# Side-chain recognition between a minibinder and a fungal amidohydrolase-related protein

The target was an amidohydrolase-related domain-containing protein from Emericella nidulans, possibly represented here by a single domain.

Target sequence: MAFTHVRPELWTELKPFIEAEMVPTGIRLVTDHFALLKGSSMLPCQGGGDGQEVDVSLQPGFQEIIELMRTGYFYVKISAPYRVSTQAPRYEDLRPLVRAFFDANPRQVVWGSDW

Starting binder of 64 residues: ENSLVKLYKIMLKFFIDFRNGGISPEEAIRAFMEYLKDNSGEFDVTEEEIYEVIDEFRKMLRDQ

Backbone model:
């Protein structure tokens, strides 16, 4: 089951429902396009913090998505990087997100054909 | 609670019922759209947001 339009900040409120109501049913949920989490090139504060670097793990919804992946029923599809990064063709700023997804649960990462 | 989040939760409940109830994908989407016709005025959401939720439901039903 693929979600394409859910903004990352909504996962903060959806996570308890998913854990309580969806996971027990055994239904598997797939989010497209990095779950719409953004690379540093698209974050509002890229390079702008006083003495701080942009940290993709601080964006709204990041922690909730990671925790949902740990349930074993929530997948993130690595696809369509142009939707979440301006750094074509290598999309270097997405590497921290991919690493975080793999660190959370490598079995919950899906490679898409729209790379 | 955010009205869009409420709408997604309701959509997911319809999907659970579809999986349990043995109805067709076409019947499931019709039931959800009828619910929205009767109830969407109680949500503080845009028409675009409603269409996004419907589109997500159609995709979930197709993936079955």
């Amino acid at each position: 089951m693929a979600f394409t339009h859910v903004r990352p900040e909504l996962w903060t409120e959806l996570k308890p429902f998913i854990e309580a109501e969806m996971v027990p049913t055994g239904i598997r949920l797939v989010t497209d396009h990095f779950a719409l989490l953004k690379g540093s090139s698209m974050l509002p504060c890229q390079g702008g913090g006083d003495g701080q670097e942009v940290d993709v793990s601080l964006q709204p919804g990041f922690q909730e998505i990671i925790e949902l992946m740990r349930t074993g029923y929530f997948y993130v599809k690595i696809s369509a990087p142009y939707r979440v990064s301006t750094q074509a063709p290598r999309y270097e700023d997405l590497r921290p997100l991919v690493r975080a997804f793999f660190d959370a649960n490598p079995r919950q990462v899906v490679w898409g054909s729209d790379w | 609670e955010n009205s869009l989040v409420k709408l997604y939760k309701i959509m997911l409940k319809f999907f659970i019922d579809f999986r349990n109830g043995g109805i067709s994908p076409e019947e499931a989407i019709r039931a959800f759209m009828e619910y929205l016709k009767d109830n969407s005025g109680e949500f503080d959401v845009t028409e675009e947001e409603i269409y996004e939720v419907i589109d997500e439901f159609r995709k979930m039903l197709r993936d079955q």

The target's site combined an N-terminal loop (Met1 to Val6), a largely hydrophobic helical surface (Leu10 to Thr25), and a loop and strand around Ile27. The binder's first helix lay along the helical surface, and its third helix met the N-terminal loop. All structures and effects were derived from computed models, not from measurement. Each design was compared with the parent sequence, the best obtained up to that point.

## Ile16 to Glu and Glu56 to Ile

Binder Ile16 rested against target Met22 and Thr25, while binder Glu56 touched target Phe3 and hydrogen-bonded to the backbone of Thr4 and His5. Together, the substitutions were predicted to reduce affinity. No reliable complex emerged, perhaps because a charge had entered a hydrophobic contact and isoleucine could not form the hydrogen bonds.

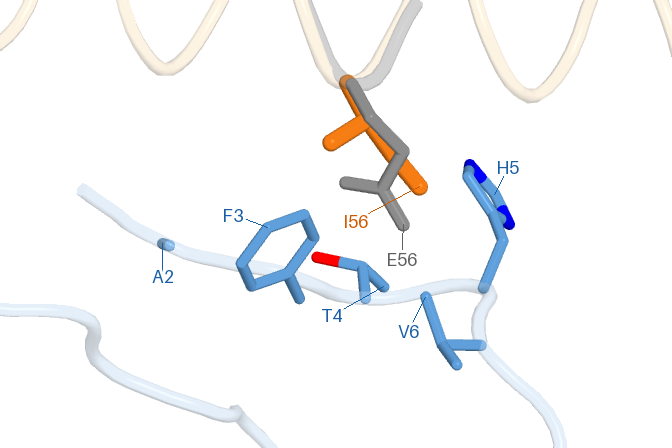
Binder Glu56 to Ile, overlaid on the parent's pose near target Phe3, Thr4 and His5, with the old side chain gray, the new one orange and target residues blue. The close-ups each come from a single predicted structure, whose polar contacts are dashed; a bond that most other predictions lack is treated as absent in the text.

## Tyr8 to Ile, Lys9 to Ala and Glu56 to Trp

Binder Tyr8 touched target Val6, binder Lys9 lay across target Leu14 and Phe17, and binder Glu56 held the target's N-terminal loop. The substitutions rendered the binder less potent in the prediction. Its placement was uncertain, but shortening two contacting side chains while introducing a bulky indole plausibly spoiled the fit.

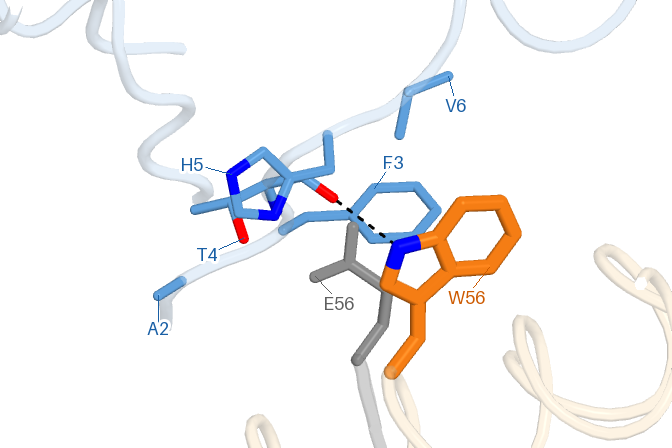
Binder Glu56 to Trp beside target Ala2 to Val6.

## Leu12 to Met, Glu56 to Asn and Asp63 to Asn

Binder Leu12 contacted target Phe3, Phe17 and Met22, binder Glu56 bonded to the loop backbone, and binder Asp63 grazed target Met1 and Ala2. Predicted affinity rose far above the parent's, and this design became the parent sequence.

Binder Met12 settled among target Phe17, Ile18 and Met22. Binder Asn56 hydrogen-bonded to target Thr4 and the His5 backbone, binder Asn63 met target Phe3, and binder Tyr8 gained target Leu10 and Leu14. Flexible methionine may have fitted the hydrophobic patch better, and neutral amides may have suited the loop, although the contributions could not be separated.

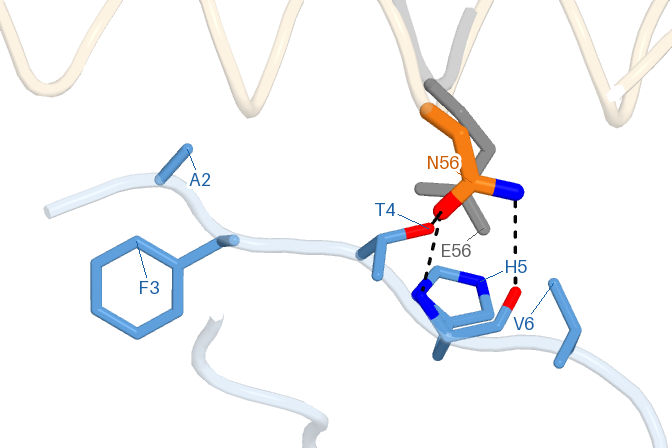
Binder Glu56 to Asn beside target Phe3, Thr4 and His5.

## Glu52 to Lys, Lys59 to Ala and Asn63 to Val

Binder Glu52 brushed target Arg7, binder Lys59 hydrogen-bonded to target His5, and binder Asn63 touched target Phe3. The substitutions were expected to leave the binder far less able to bind. Binder Lys52 and Ala59 made no lasting contact, binder Val63 shifted to target Met1, and binder Tyr8 lost target Leu10 and Leu14. A looser hold on the loop may have unsettled both helices.

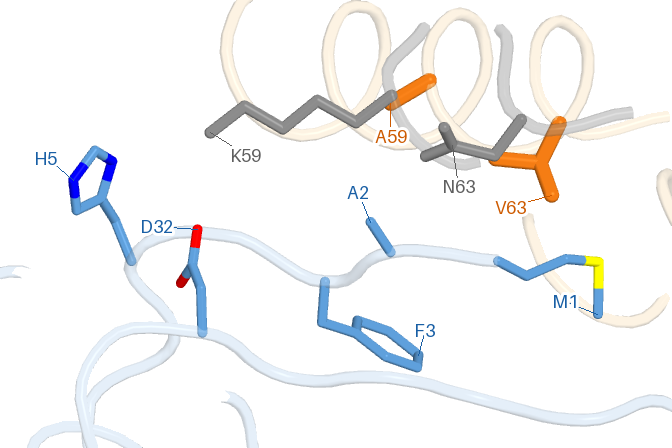
Binder Lys59 to Ala and Asn63 to Val near target Met1, Phe3 and His5.

## Lys13 to Phe, Glu52 to Val and Asn56 to Thr

Binder Lys13 lay against target Phe17, binder Glu52 skimmed target Arg7, and binder Asn56 bonded to target Thr4 and His5. The combination was modelled as affinity-reducing. Binder Phe13 reached target Phe17 and Glu21, and binder Val52 met target His5, but binder Thr56 merely touched target Phe3. The added nonpolar contact apparently did not repay the lost hydrogen bonds, and binder Tyr8 again left the target's leucines.

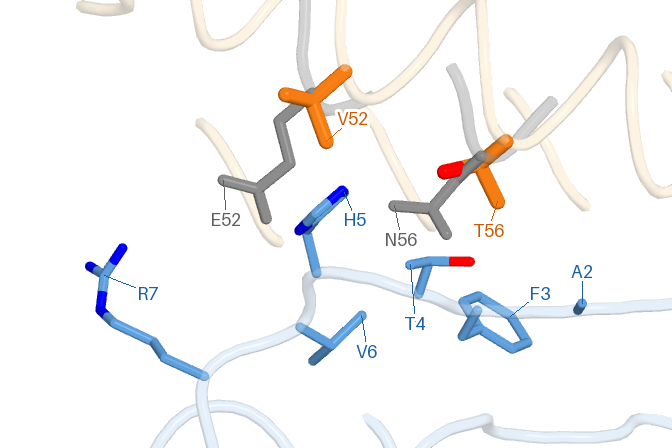
Binder Asn56 to Thr and Glu52 to Val beside target Ala2 to Arg7.

## Val5 to Ala and Arg58 to Ile

Binder Val5 contacted target Leu10, Glu13 and Leu14, whereas binder Arg58 had no persistent partner. The pair lowered predicted potency. Binder Ala5 retained only target Glu13, binder Ile58 stayed clear of the target, and binder Asn56 lost its bond to the target's His5 backbone. Either substitution could have been responsible.

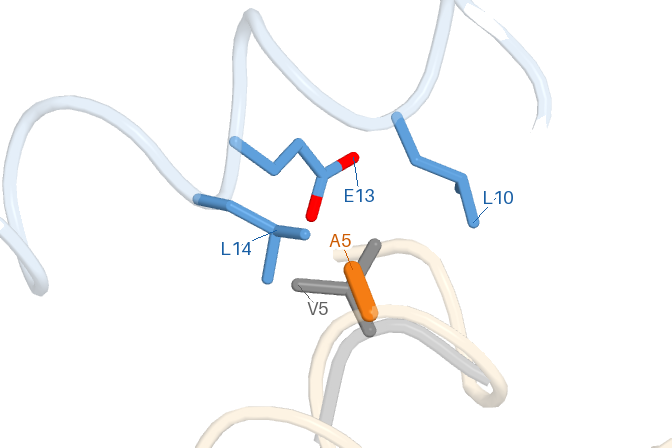
Binder Val5 to Ala facing target Leu10, Glu13 and Leu14.

## Lys9 to Arg, Phe15 to Lys, Asp55 to Lys and Met60 to Ile

Binder Lys9 touched target Phe17, binder Phe15 touched target Ala2 and Ile27, and binder Asp55 made no stable contact. Binder Met60 lay against target Ala2 and Thr4, sharing a backbone hydrogen bond with target Phe3. Computed affinity sank far below the parent's, and no dependable binding mode was found. A charge facing target Ile27 and a β-branched residue against the loop were both plausible causes.

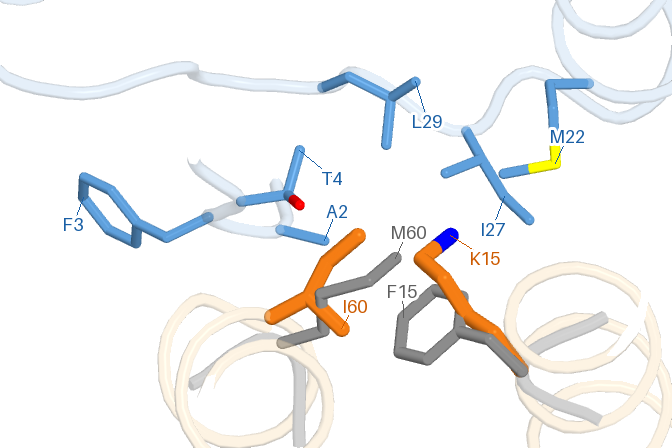
Binder Met60 to Ile and Phe15 to Lys, overlaid on the parent's pose near target Ala2, Phe3, Thr4 and Ile27.

## Asn2 to Ser and Lys13 to Arg

Binder Asn2 only skirted target Glu13, and binder Lys13 rested on target Phe17. The pair was predicted to leave the binder better able to bind, and this design became the parent sequence. The backbone of binder Ser2 hydrogen-bonded to target Glu13, while binder Arg13 kept target Phe17 and formed a salt bridge with target Glu21. Pairing with these acids at the edge of the hydrophobic patch probably helped.

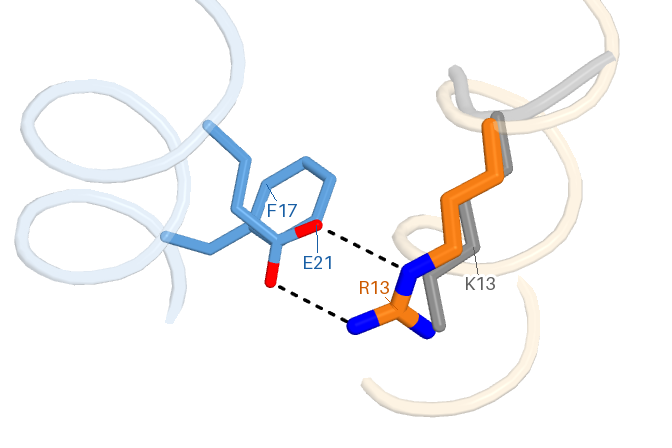
Binder Lys13 to Arg beside target Phe17 and Glu21.

## Val5 to Ala, Arg19 to Lys and Lys59 to Asp

Binder Val5 touched target Glu13 and Leu14, and binder Arg19 touched target Ile27. Binder Lys59 ran along target Phe3 to His5, hydrogen-bonding to His5 and pairing with target Asp32. The combination was computed to be affinity-neutral, and the parent was retained.

Binder Ala5 kept target Glu13, binder Lys19 kept target Ile27, and binder Asp59 still bonded to target His5. Binder Ser2 gained another bond to target Glu13. The salt bridge to target Asp32 thus seemed dispensable, unless its loss was offset.

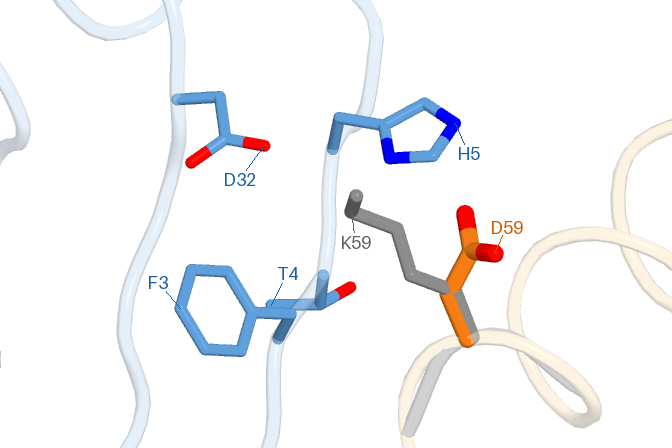
Binder Lys59 to Asp near target Phe3, Thr4, His5 and Asp32.

## Ser3 to Asp, Val5 to Ala, Phe15 to Leu and Glu48 to Arg

Binder Ser3 and Glu48 had no regular partners, binder Val5 touched target Glu13 and Leu14, and binder Phe15 touched target Ala2 and Ile27. The substitutions rendered the binder more potent in the model, and this design became the parent sequence.

Binder Asp3 and Arg48 remained outside the interface, binder Ala5 kept target Glu13, and binder Leu15 kept target Ile27. Binder Tyr8 and Met11 gained target Phe3, and binder Ser2 added a bond to target Glu13, though binder Asn56 lost target His5. Repacking around target Phe3 may have helped. Having now accompanied a loss, a tie and a gain, Val5 to Ala could not be credited alone.

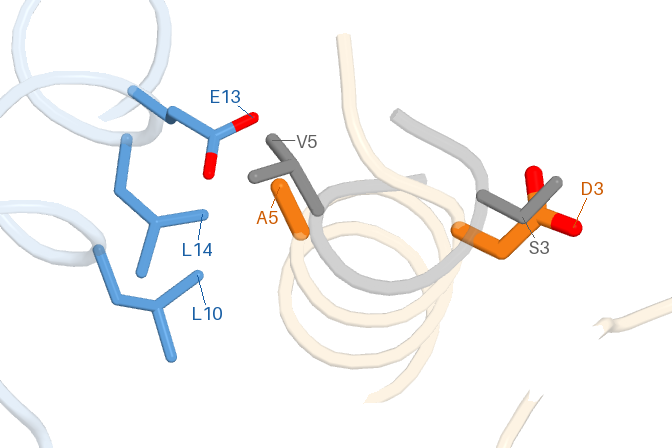
Binder Val5 to Ala and Ser3 to Asp, with target Leu10, Glu13 and Leu14.

## Ala5 to Leu, Tyr8 to Leu, Met12 to Ile and Asn63 to Pro

Binder Ala5 touched target Glu13, and binder Tyr8 spanned target Phe3, Val6, Leu10 and Leu14. Binder Met12 occupied the patch at target Phe17, while binder Asn63 bonded to the backbone of target Met1. Predicted affinity fell far below the parent's, with no trustworthy docked structure. Three reshaped side chains may have disrupted the central packing, and proline could neither replace the amide nor readily continue the helix.

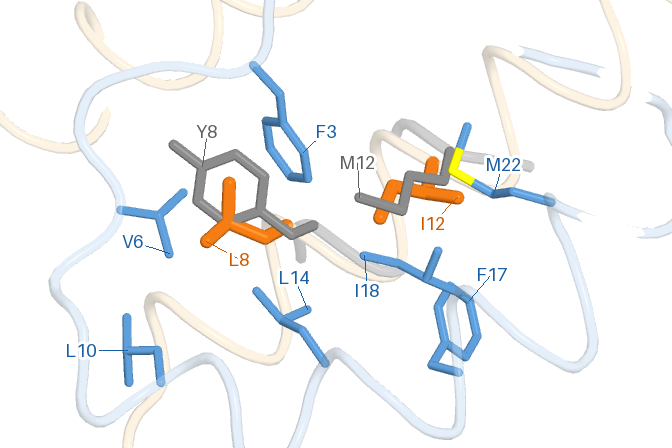
Binder Met12 to Ile and Tyr8 to Leu facing target Phe3, Leu10, Leu14, Phe17 and Met22.

## Leu4 to Met, Ala5 to Leu and Tyr8 to Met

Binder Leu4 lay against target Leu10, binder Ala5 against target Glu13, and binder Tyr8 between the target's loop and helix. The substitutions were expected to leave the binder much less able to bind. Again the complex could not be modelled with confidence, suggesting that hydrophobicity alone was insufficient. This design and the preceding one both enlarged binder position 5 and removed the ring at position 8, so crowding and lost aromatic contact could not be distinguished.

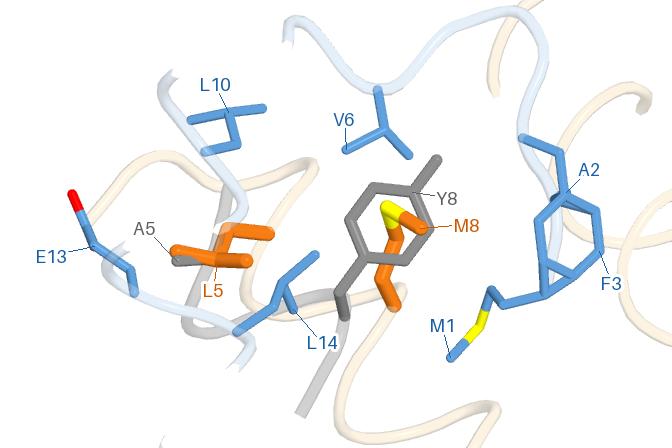
Binder Tyr8 to Met and Ala5 to Leu near target Phe3, Val6, Leu10, Glu13 and Leu14.

## Met11 to Ala, Leu15 to Tyr, Lys59 to Val and Arg62 to Asn

Binder Met11, Leu15 and Arg62 touched target Phe3, Ile27 and Met1, respectively. Binder Lys59 hydrogen-bonded to target Thr4 and the Ala2 backbone. The combination was predicted to be strongly affinity-reducing.

Binder Ala11 and Asn62 lost touch with the target, and binder Val59 lay along the loop without hydrogen bonds. Binder Tyr15 added target Met1, while binder Met12 shifted away from target Ile18. The new packing presumably could not offset these losses.

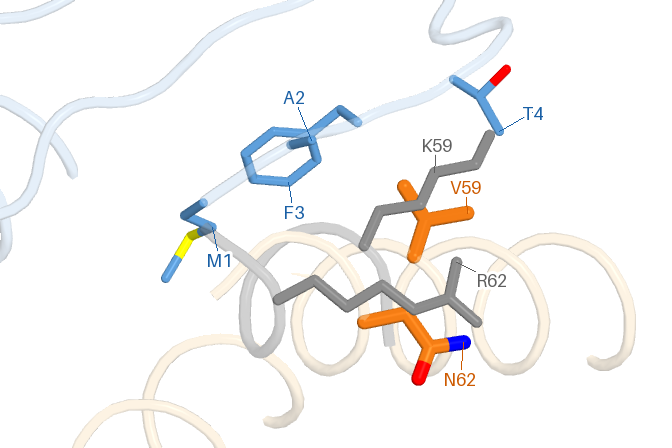
Binder Lys59 to Val and Arg62 to Asn beside target Met1 to Thr4.

## Tyr8 to His, Glu52 to Phe, Asn63 to Gln and Gln64 to Ala

Binder Tyr8 bridged the target's loop and helix, binder Glu52 touched target His5, binder Asn63 bonded to target Met1, and binder Gln64 grazed target Ile27 and Arg28. The substitutions left the binder less potent in the model.

Binder His8 kept target Leu10 and Leu14 but lost Phe3 and Val6. Binder Phe52 still met target His5, binder Gln63 lost the hydrogen bond, and binder Ala64 had no partner. A smaller ring and a longer amide probably fitted the loop less well.

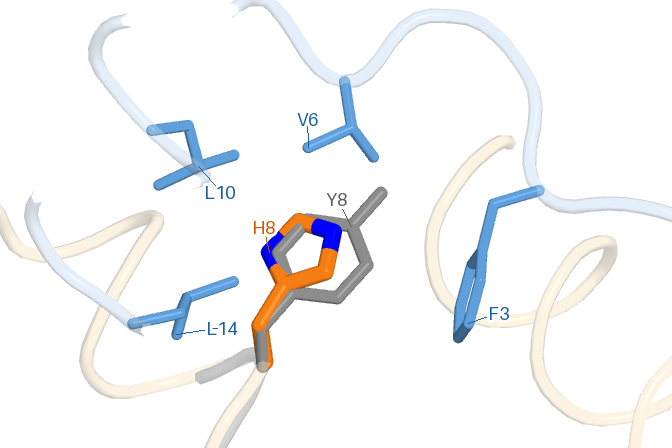
Binder Tyr8 to His among target Phe3, Val6, Leu10 and Leu14.

## Leu4 to Tyr, Asn56 to His and Lys59 to Tyr

Binder Leu4 touched target Leu10, binder Asn56 bonded to the target's Thr4 backbone, and binder Lys59 bonded to target Ala2 and Thr4. Computed affinity dropped far below the parent's.

Binder Tyr4 added target Arg7 and binder His56 preserved the backbone bond, but binder Tyr59 formed no hydrogen bonds. Binder Tyr8 and Met11 both lost target Phe3, suggesting that the added rings had displaced the loop.

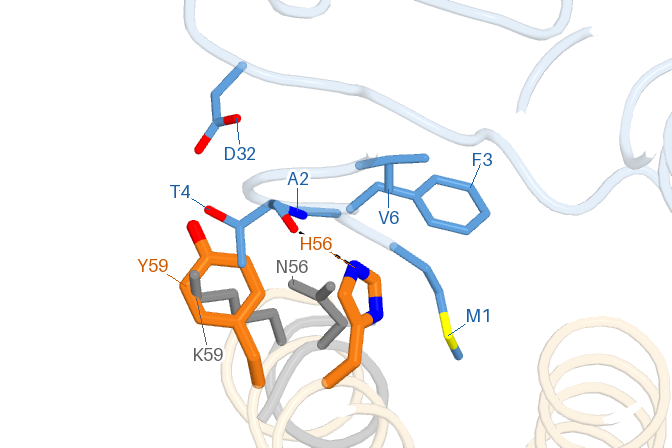
Binder Asn56 to His and Lys59 to Tyr near target Ala2, Phe3 and Thr4.

## Glu1 to Gln, Asp17 to Arg, Phe57 to Leu and Lys59 to Arg

Binder Glu1 brushed target Glu13, binder Asp17 and Phe57 had no consistent target contact, and binder Lys59 engaged target Met1, Ala2 and Thr4. The substitutions were predicted to leave the binder far less able to bind.

Binder Gln1, Arg17 and Leu57 gained nothing, and binder Arg59 moved to target His5 without hydrogen-bonding. Binder Asn63 lost its bond to target Met1, although binder Glu49 gained a salt bridge to target Arg7. Positive charge at position 59 was apparently not enough, and removing Phe57 may also have disturbed the binder's own core.

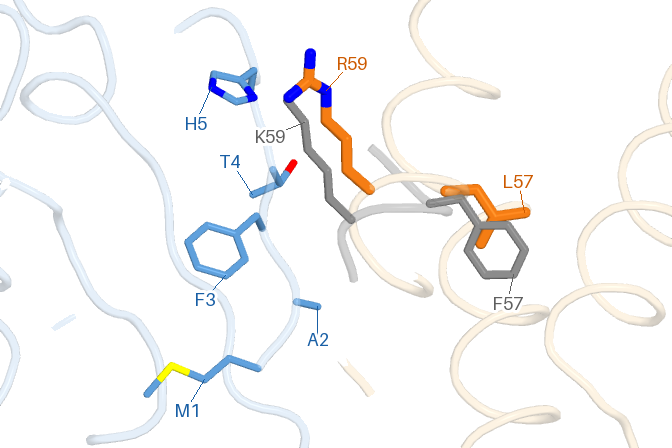
Binder Lys59 to Arg and Phe57 to Leu, with target Met1 to His5.

## The final sequence and the target's preferences

The best design was the one that introduced binder Asp3, Ala5, Leu15 and Arg48, having inherited Ser2, Met12, Arg13, Asn56 and Asn63. Its interface was modelled with confidence, and its predicted binding far exceeded that of the starting binder.

Final sequence: ESDLAKLYKIMMRFLIDFRNGGISPEEAIRAFMEYLKDNSGEFDVTEREIYEVIDNFRKMLRNQ

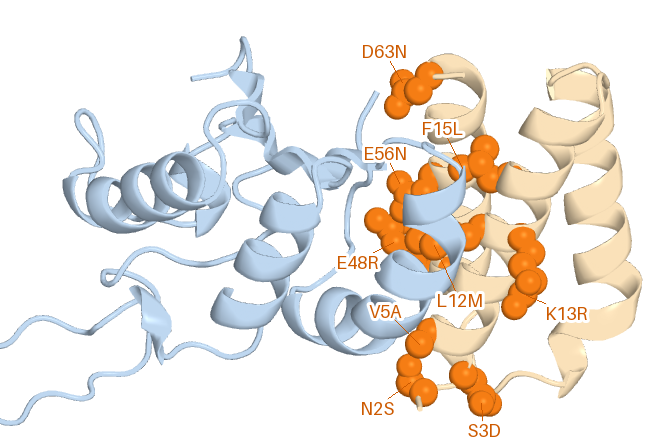
The final complex, with the target pale blue, the binder pale orange and the side chains that differ from the start as orange spheres.

Because substitutions always came in groups, individual preferences remained inferences. On the binder's first helix, the predictions favored tyrosine at position 8 to bridge the target's loop and helix, and methionine at 12 against target Phe17, Ile18 and Met22. Nonpolar side chains at binder positions 4, 11, 15 and 16 covered target Leu10, Phe3, Ile27 and Met22, respectively, while position 5 accommodated alanine or valine. Binder Ser2 bonded to target Glu13, and binder Lys9 and Arg13 lay against target Phe17, although the salt bridge to target Glu21 was absent from the final model.

Along the target's N-terminal loop, the predictions favored hydrogen bonding from asparagines at binder positions 56 and 63, with Met60 supplying nonpolar contact. Position 59 also suited a hydrogen-bonding side chain: lysine was retained and aspartate appeared tolerated, whereas designs with alanine, valine, tyrosine or arginine there fared far worse. The predictions argued against replacing binder Tyr8, placing leucine at 5 or charges at 15 and 16, and exchanging the loop's polar partners for nonpolar or bulky residues.